Recognition of the helical surface of MobC by a minibinder

The surface covered by the binder was a long, largely helical stretch of MobC, a plasmid mobilization relaxosome protein from Comamonas. Two helices of the 94-residue minibinder lay along it, meeting a mixture of nonpolar and polar side chains. All structures and binding effects described here were computed, not measured.

Target sequence: MNKNKSEKRANRIEIHLSNQELEALKNAKGATGTLARYAREKLLSTKAIAQNQKSVSQYLELVNQIKKIGVNINQIAHQINAQQFTKVQVIIELKNELDRLREIADVAIHEAIKK

Starting binder: SDDDDDEIKELLKKILKLLKDLIKDAKKDKKEFKKNAKQAKEEIKAEAKDEDDEEAKKRIKRLEEIKELVYELFDMIIELAEKLYDIVDKEYNS

This is the structural model for those sequences.
Amino acid sequence: MNKNKSEKRANRIEIHLSNQELEALKNAKGATGTLARYAREKLLSTKAIAQNQKSVSQYLELVNQIKKIGVNINQIAHQINAQQFTKVQVIIELKNELDRLREIADVAIHEAIKK
Amino acid sequence: SDDDDDEIKELLKKILKLLKDLIKDAKKDKKEFKKNAKQAKEEIKAEAKDEDDEEAKKRIKRLEEIKELVYELFDMIIELAEKLYDIVDKEYNS
Repeated sequence: MNKNKSEKRANRIEIHLSNQELEALKNAKGATGTLARYAREKLLSTKAIAQNQKSVSQYLELVNQIKKIGVNINQIAHQINAQQFTKVQVIIELKNELDRLREIADVAIHEAIKK
Repeated sequence: SDDDDDEIKELLKKILKLLKDLIKDAKKDKKEFKKNAKQAKEEIKAEAKDEDDEEAKKRIKRLEEIKELVYELFDMIIELAEKLYDIVDKEYNS
């Protein structure tokens, strides 16, 4: 049954290709589906690919920042083991760093839910 | 393109592994810290002249205060890493 809630593809664009360009596009498509569908998926996906690469970079940066804070926590832990008590202010600064990273992660969750 | 999607998936998978290892290491470090803090407290008690040694009492009180703050830091880093893992895991499986 046709799902009448989706729009028909009523709009058309025309792209002129050399014989070599057409053959390259056919080879990239492979054996299944239509050339028009393949081309449409590629044209529409470029923005999504750039967004996904940006997200990966942000996740890696968050991981790196968490690791750096973890090193600092371990340094404080070693000072306690040697009975060399650190200043409470250093601990408060690390808590503030973690709170900032949590806010960044919360924004990432919010953006993911909107999609 | 399919090559770009595969590359992104592999990077997400790598990030999941990094986060899993980070969580595991943080939990291990918290347990080791707890053990070492308990041992440090016992050493302070052993070095005390008697049960009324005020310097020993002051050191134990300071140790307990710092210990609780460090526990909080470990818990916060574990929670943040677990939150990030869930975000990345959803994207990887989407």

Each variant was made by swapping residues in the incumbent, the best binder up to that point, and was compared with it.

The first variant, V70→L with F74→Y, looked like an improvement in the prediction. On the binder's second helix, V70 had only grazed the target, whereas the longer leucine rested against target I76, A77 and I80. Tyrosine kept the ring's contact with target I73 and added a hydrogen bond to target N74. Either swap could have supplied the gain, and both were carried forward.

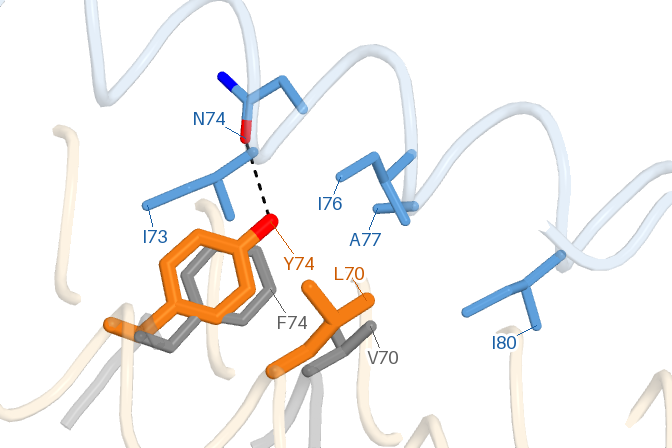
V70→L and F74→Y beside target I73, N74, I76, A77 and I80, with old side chains gray, new ones orange and target residues blue. Only one of the repeated predictions is pictured each time, with dashes for its possible hydrogen bonds; the text follows the consensus of the predictions, so the two can differ.

For R59→K, E65→D, E72→D and L80→E together, the predicted effect was unfavorable. Binder L80 had lain against target I66, L101 and R102; glutamate formed a salt bridge with the arginine but left the nonpolar pair. The shorter D72 lost its salt bridge to target K95, and K59 lost the hydrogen bonds to target Q83. The new charge pairing apparently could not repay these losses.

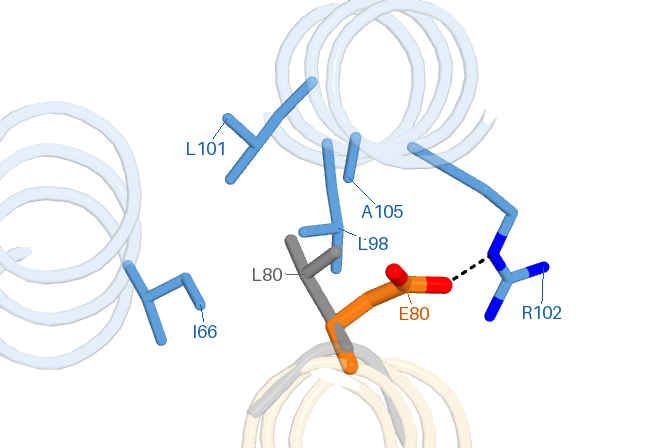
L80→E among target I66, L98, L101, R102 and A105.

Against the incumbent, N36→L with Y74→H was predicted to give a poorer binder. Leucine touched target N81 as asparagine had. Histidine stayed on target I73 without bonding to target N74, and binder L70 slipped off target A77. A smaller, more polar ring may have suited this patch less well, though neither swap was tested alone.

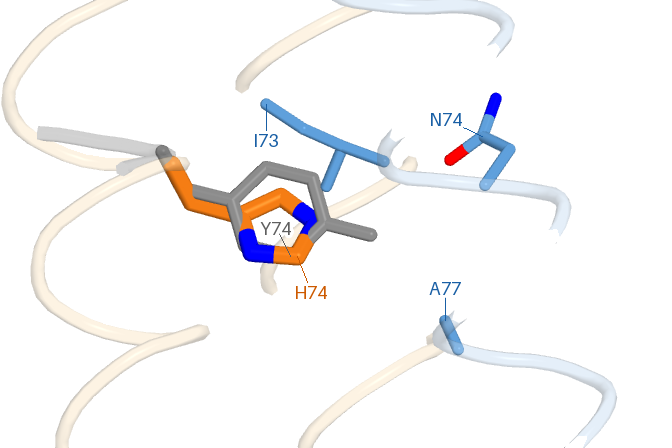
Y74→H near target I73, N74 and A77.

With I15→F and L84→M, the modelled complex weakened sharply. On the first helix, phenylalanine shifted from target V56 toward target V63, while methionine kept the contact with target L62. Binder L12 and E91 both lost hold of target Y59, suggesting that the bulky ring or the longer methionine had disturbed the fit around that tyrosine.

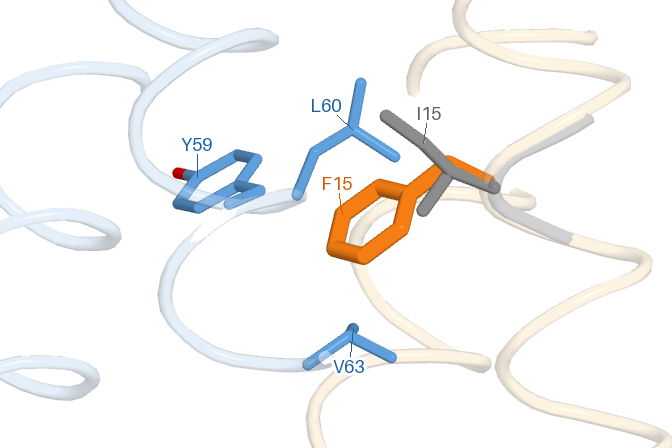
I15→F beside target Y59, L60 and V63, with the old binder laid onto the new pose.

The L18→Q variant looked like a wash in the calculation. Leucine had only brushed target L60, V63 and K67, and glutamine made a hydrogen bond to that lysine. Such a bond competes with water, which may explain the lack of benefit. The incumbent stayed.

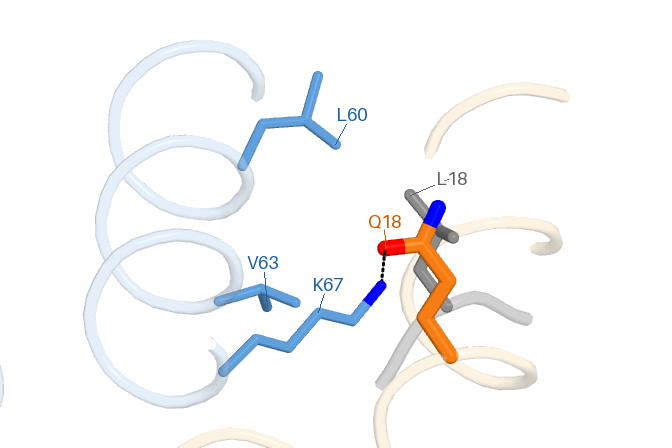
L18→Q near target L60, V63 and K67.

The predicted effect of I8→N, F33→M, A40→W and K83→Y was strongly unfavorable. Binder N8 loosened its contact with target Q53, and M33 gave up target I80, which W40 now touched. Y83 spread over target R102, A105 and I109, but replaced the salt bridge to target D106 with a hydrogen bond. Losing the ring at 33 or the charge at 83 plausibly outweighed the added bulk.

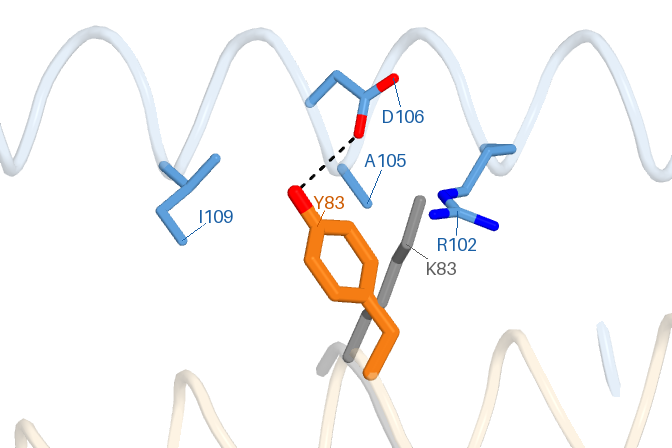
K83→Y beside target R102, A105, D106 and I109.

Relative to the incumbent, I8→D, D29→Y, R59→K and E72→K were predicted to leave binding about unchanged. D8 left the target, Y29 leaned on target N74 instead of hydrogen bonding to it, and K72 lost the salt bridge to target K95. K59 still bonded to target Q83. These positions seemed tolerant, although new contacts elsewhere may have hidden some cost. None of the swaps was kept.

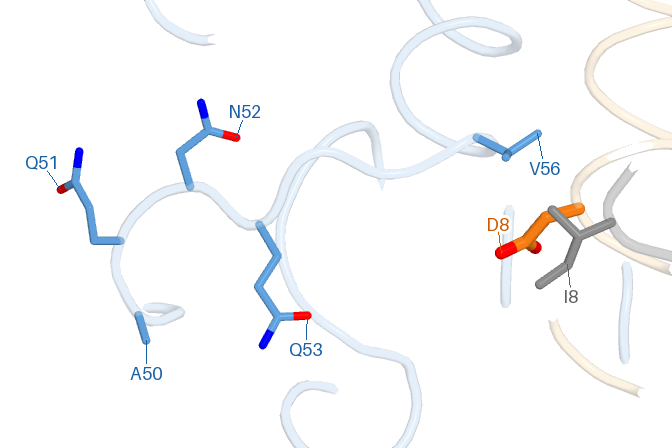
I8→D near target N52, Q53 and V56.

Owing to L63→K, the predicted complex strengthened. Leucine had rested on target F85; lysine instead hydrogen bonded to target Q83 and the backbone of target I80, while binder R59 released Q83. A flexible amine probably suited the oxygen atoms exposed where the target helix ran into a loop. This single swap was carried forward.

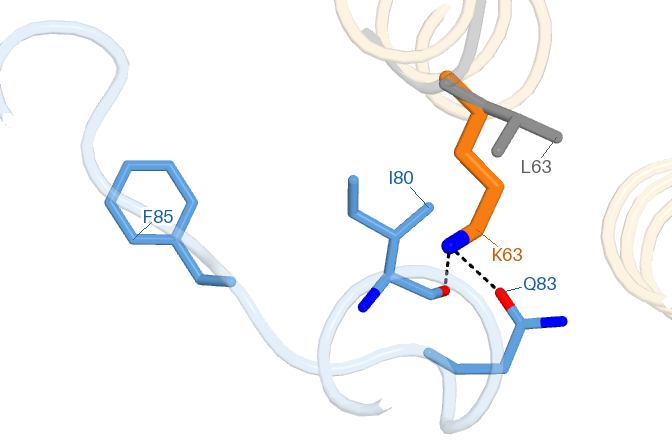
L63→K beside target I80, Q83 and F85.

The variant with D5→Y and L80→D looked like a long step backward, with no reliable pose predicted. Binder D5 had made no lasting contact, whereas L80 had covered target I66, L101 and R102. A short carboxylate in that largely nonpolar site was the likelier cause, consistent with the earlier glutamate variant.

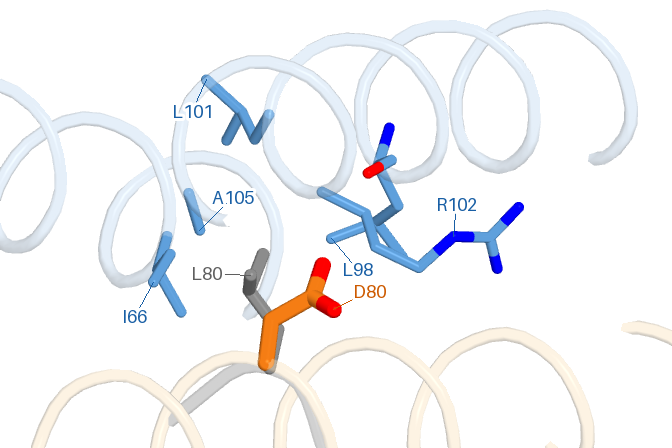
L80→D near target I66, L101 and R102, with the variant laid onto the earlier design's pose.

For I66→W with L70→F, the computed verdict was unfavorable. Tryptophan retained target I80 and V88 and exchanged target T86 for I91; phenylalanine kept the leucine's partners and added target I80. The contacts did not explain the decline, although two large rings on neighboring turns may have crowded each other.

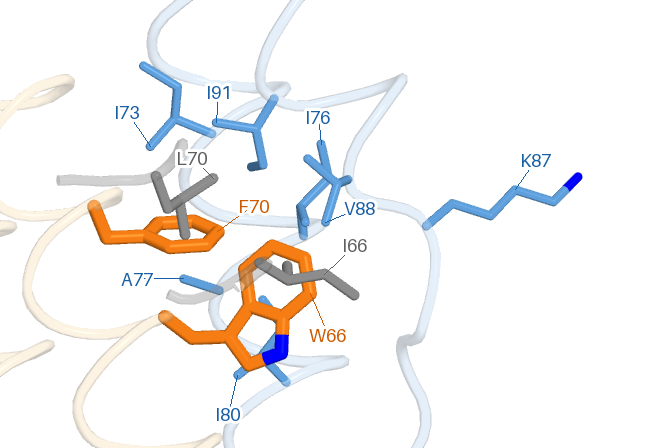
L70→F and I66→W against target I73, I76, A77, I80, V88 and I91.

Compared with the incumbent, F33→V with L70→V was predicted to make a much poorer binder. Binder F33 had covered target A77, I80 and N81, but valine scarcely reached A77. V70 held only target I76, and binder D29 lost target N74. Shortening both side chains probably left the middle of the interface underfilled.

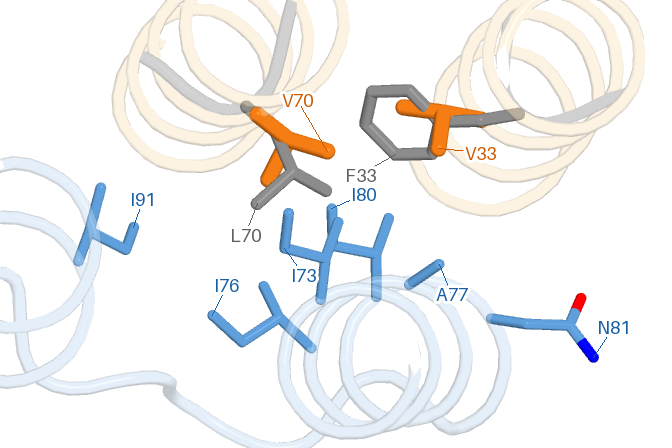
L70→V and F33→V facing target I73, I76, A77, I80, N81 and I91.

When L18→Q was tried on the newer incumbent, the modelled complex held about as before. Glutamine traded a contact with target V63 for the hydrogen bond to target K67, apparently an even exchange, and was not retained.

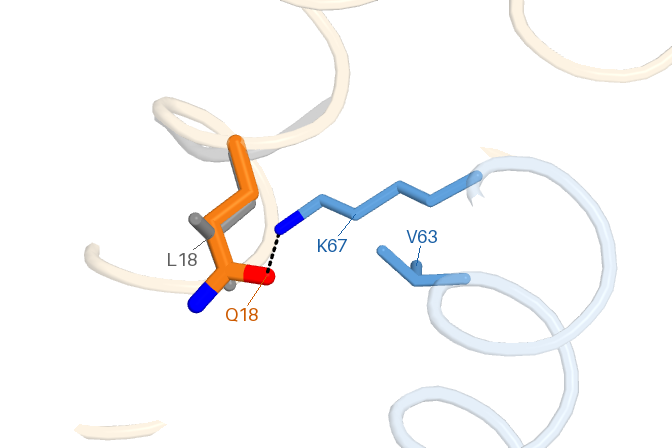
L18→Q beside target V63 and K67.

The variant combining I8→D, K13→E, L73→S and Y74→F looked like a severe setback in the prediction. Binder L73 had nestled among target I73, I91, L94 and K95, whereas serine reached only I73. F74 lost the hydrogen bond to target N74, D8 paired with target K54, and position 13 stayed off the interface. Since D8 had been tolerated earlier, the emptied leucine site was the leading suspect.

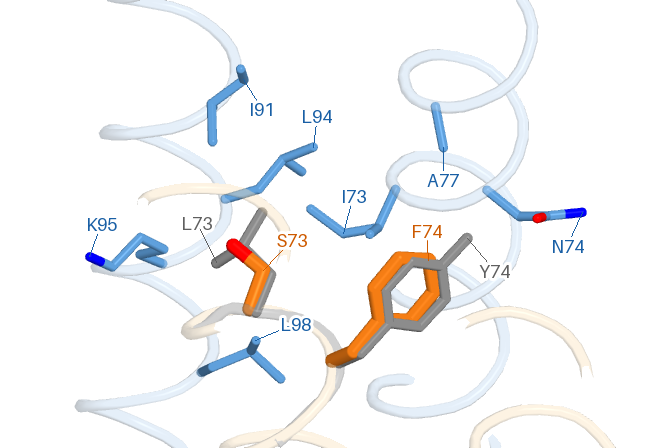
L73→S and Y74→F among target I73, N74, A77, I91, L94 and K95.

Taken together, L18→Q, L22→I, K67→R and I87→A had a favorable predicted effect. Binder K67 had made no lasting contact, but arginine lay along target I80 and hydrogen bonded to target N81. Q18 bonded to target K67 while still touching V63, and I22 kept the leucine's partners. A87 retained only target I109, and binder K63 lost its backbone bond. The arginine was a plausible contributor, but no swap could be credited individually. All four were carried forward.

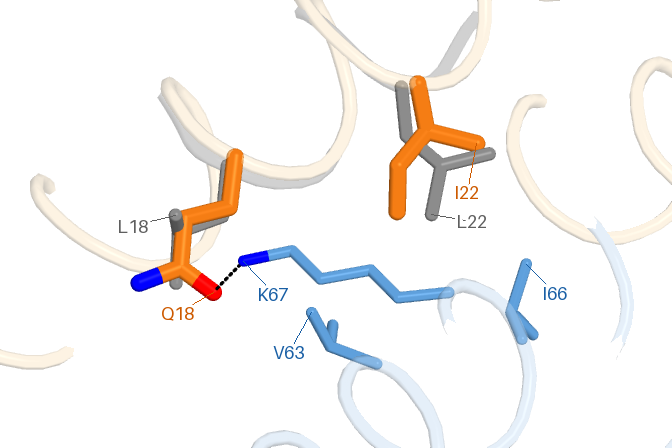
L22→I and L18→Q beside target V63, I66 and K67.

Against this incumbent, I15→L with Y74→F was predicted to bind about equally well. Leucine kept target Y59 and L60 and added V63. Phenylalanine stayed on target I73 without the bond to target N74, suggesting that the ring mattered more than its hydroxyl. Neither swap was adopted.

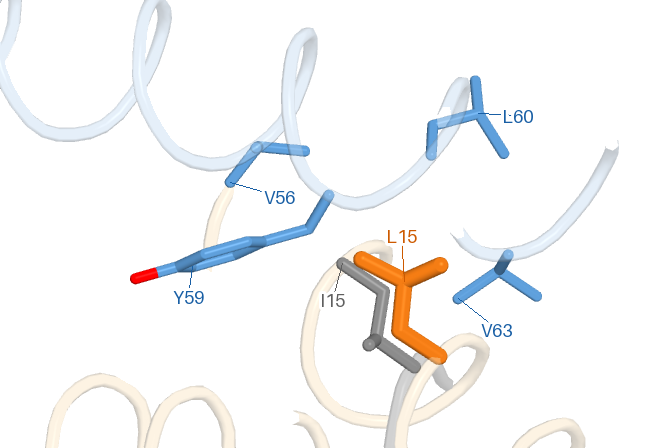
I15→L near target V56, Y59, L60 and V63.

With S1→G, the computed complex remained essentially as it was. The binder's terminal serine had merely skimmed target I49, so glycine had little to lose. The incumbent stood.

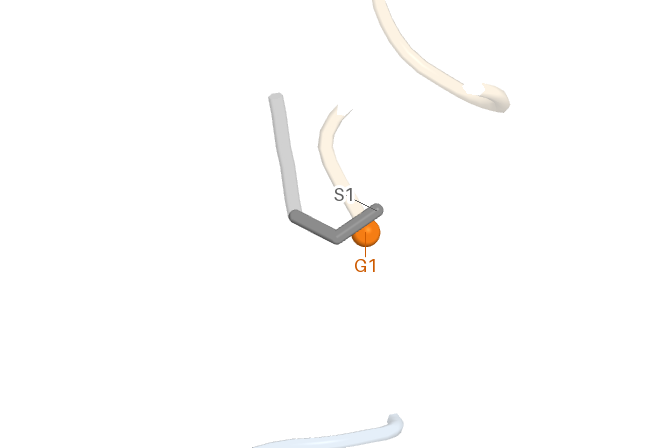
S1→G, with no target residue close enough to be drawn.

The variant carrying D5→E, I22→R, L70→R and K83→I looked far worse, and the prediction yielded no dependable pose. Binder I22 had touched target I66 and K67, and L70 had covered target I73, I76 and A77. Arginines would have pushed charge into both sites, while isoleucine could not form the salt bridge to target D106. Any of these could have contributed.

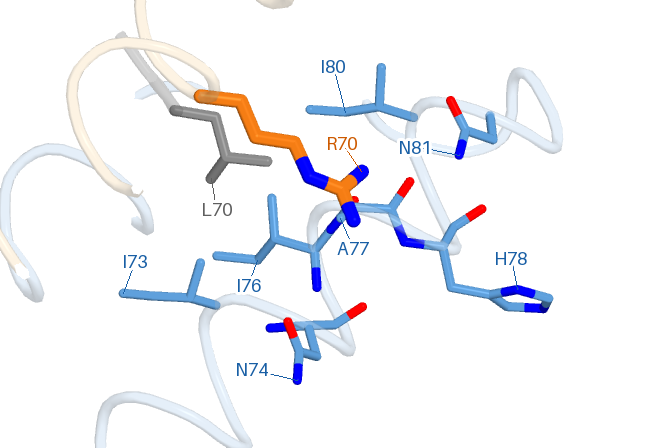
L70→R near target I73, I76, A77 and I80, with the variant laid onto the earlier design's pose.

The best design overall carried L18→Q, L22→I, L63→K, K67→R, V70→L, F74→Y and I87→A. It was predicted to bind far better than the starting design, with a confidently modelled interface.

Final binder: SDDDDDEIKELLKKILKQLKDIIKDAKKDKKEFKKNAKQAKEEIKAEAKDEDDEEAKKRIKRKEEIRELLYELYDMIIELAEKLYDAVDKEYNS

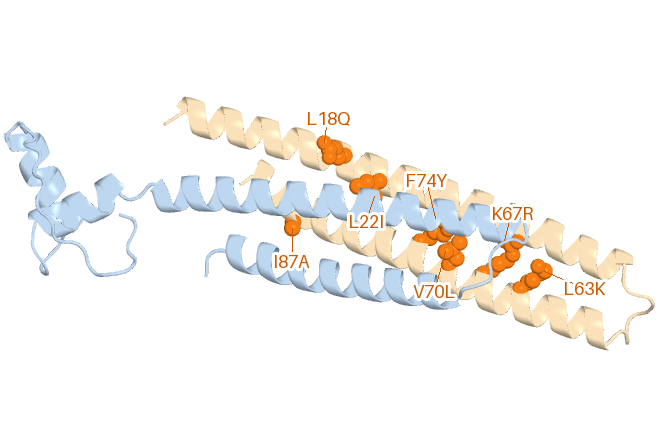
The final complex, with the target pale blue, the binder pale orange and side chains differing from the start as orange spheres.

The predictions favored a nonpolar core of well-fitted side chains: leucine at binder positions 70, 73 and 80, against target I76, I91 and L101 respectively, with phenylalanine at 33 over target A77 and I80. Binder 74 suited tyrosine or phenylalanine against target I73, and binder 15 suited isoleucine or leucine beside target Y59. At the rim, they favored lysine at binder 63 near target Q83, and the best design had arginine at 67 for target N81 and lysine at 83 for target D106. Binder positions 1, 8 and 18 appeared forgiving. The changes to avoid, mostly inferred from combined swaps, were charge at binder 22, 70 or 80, small side chains at 33, 70 or 73, and large rings at 15, 66 or 70.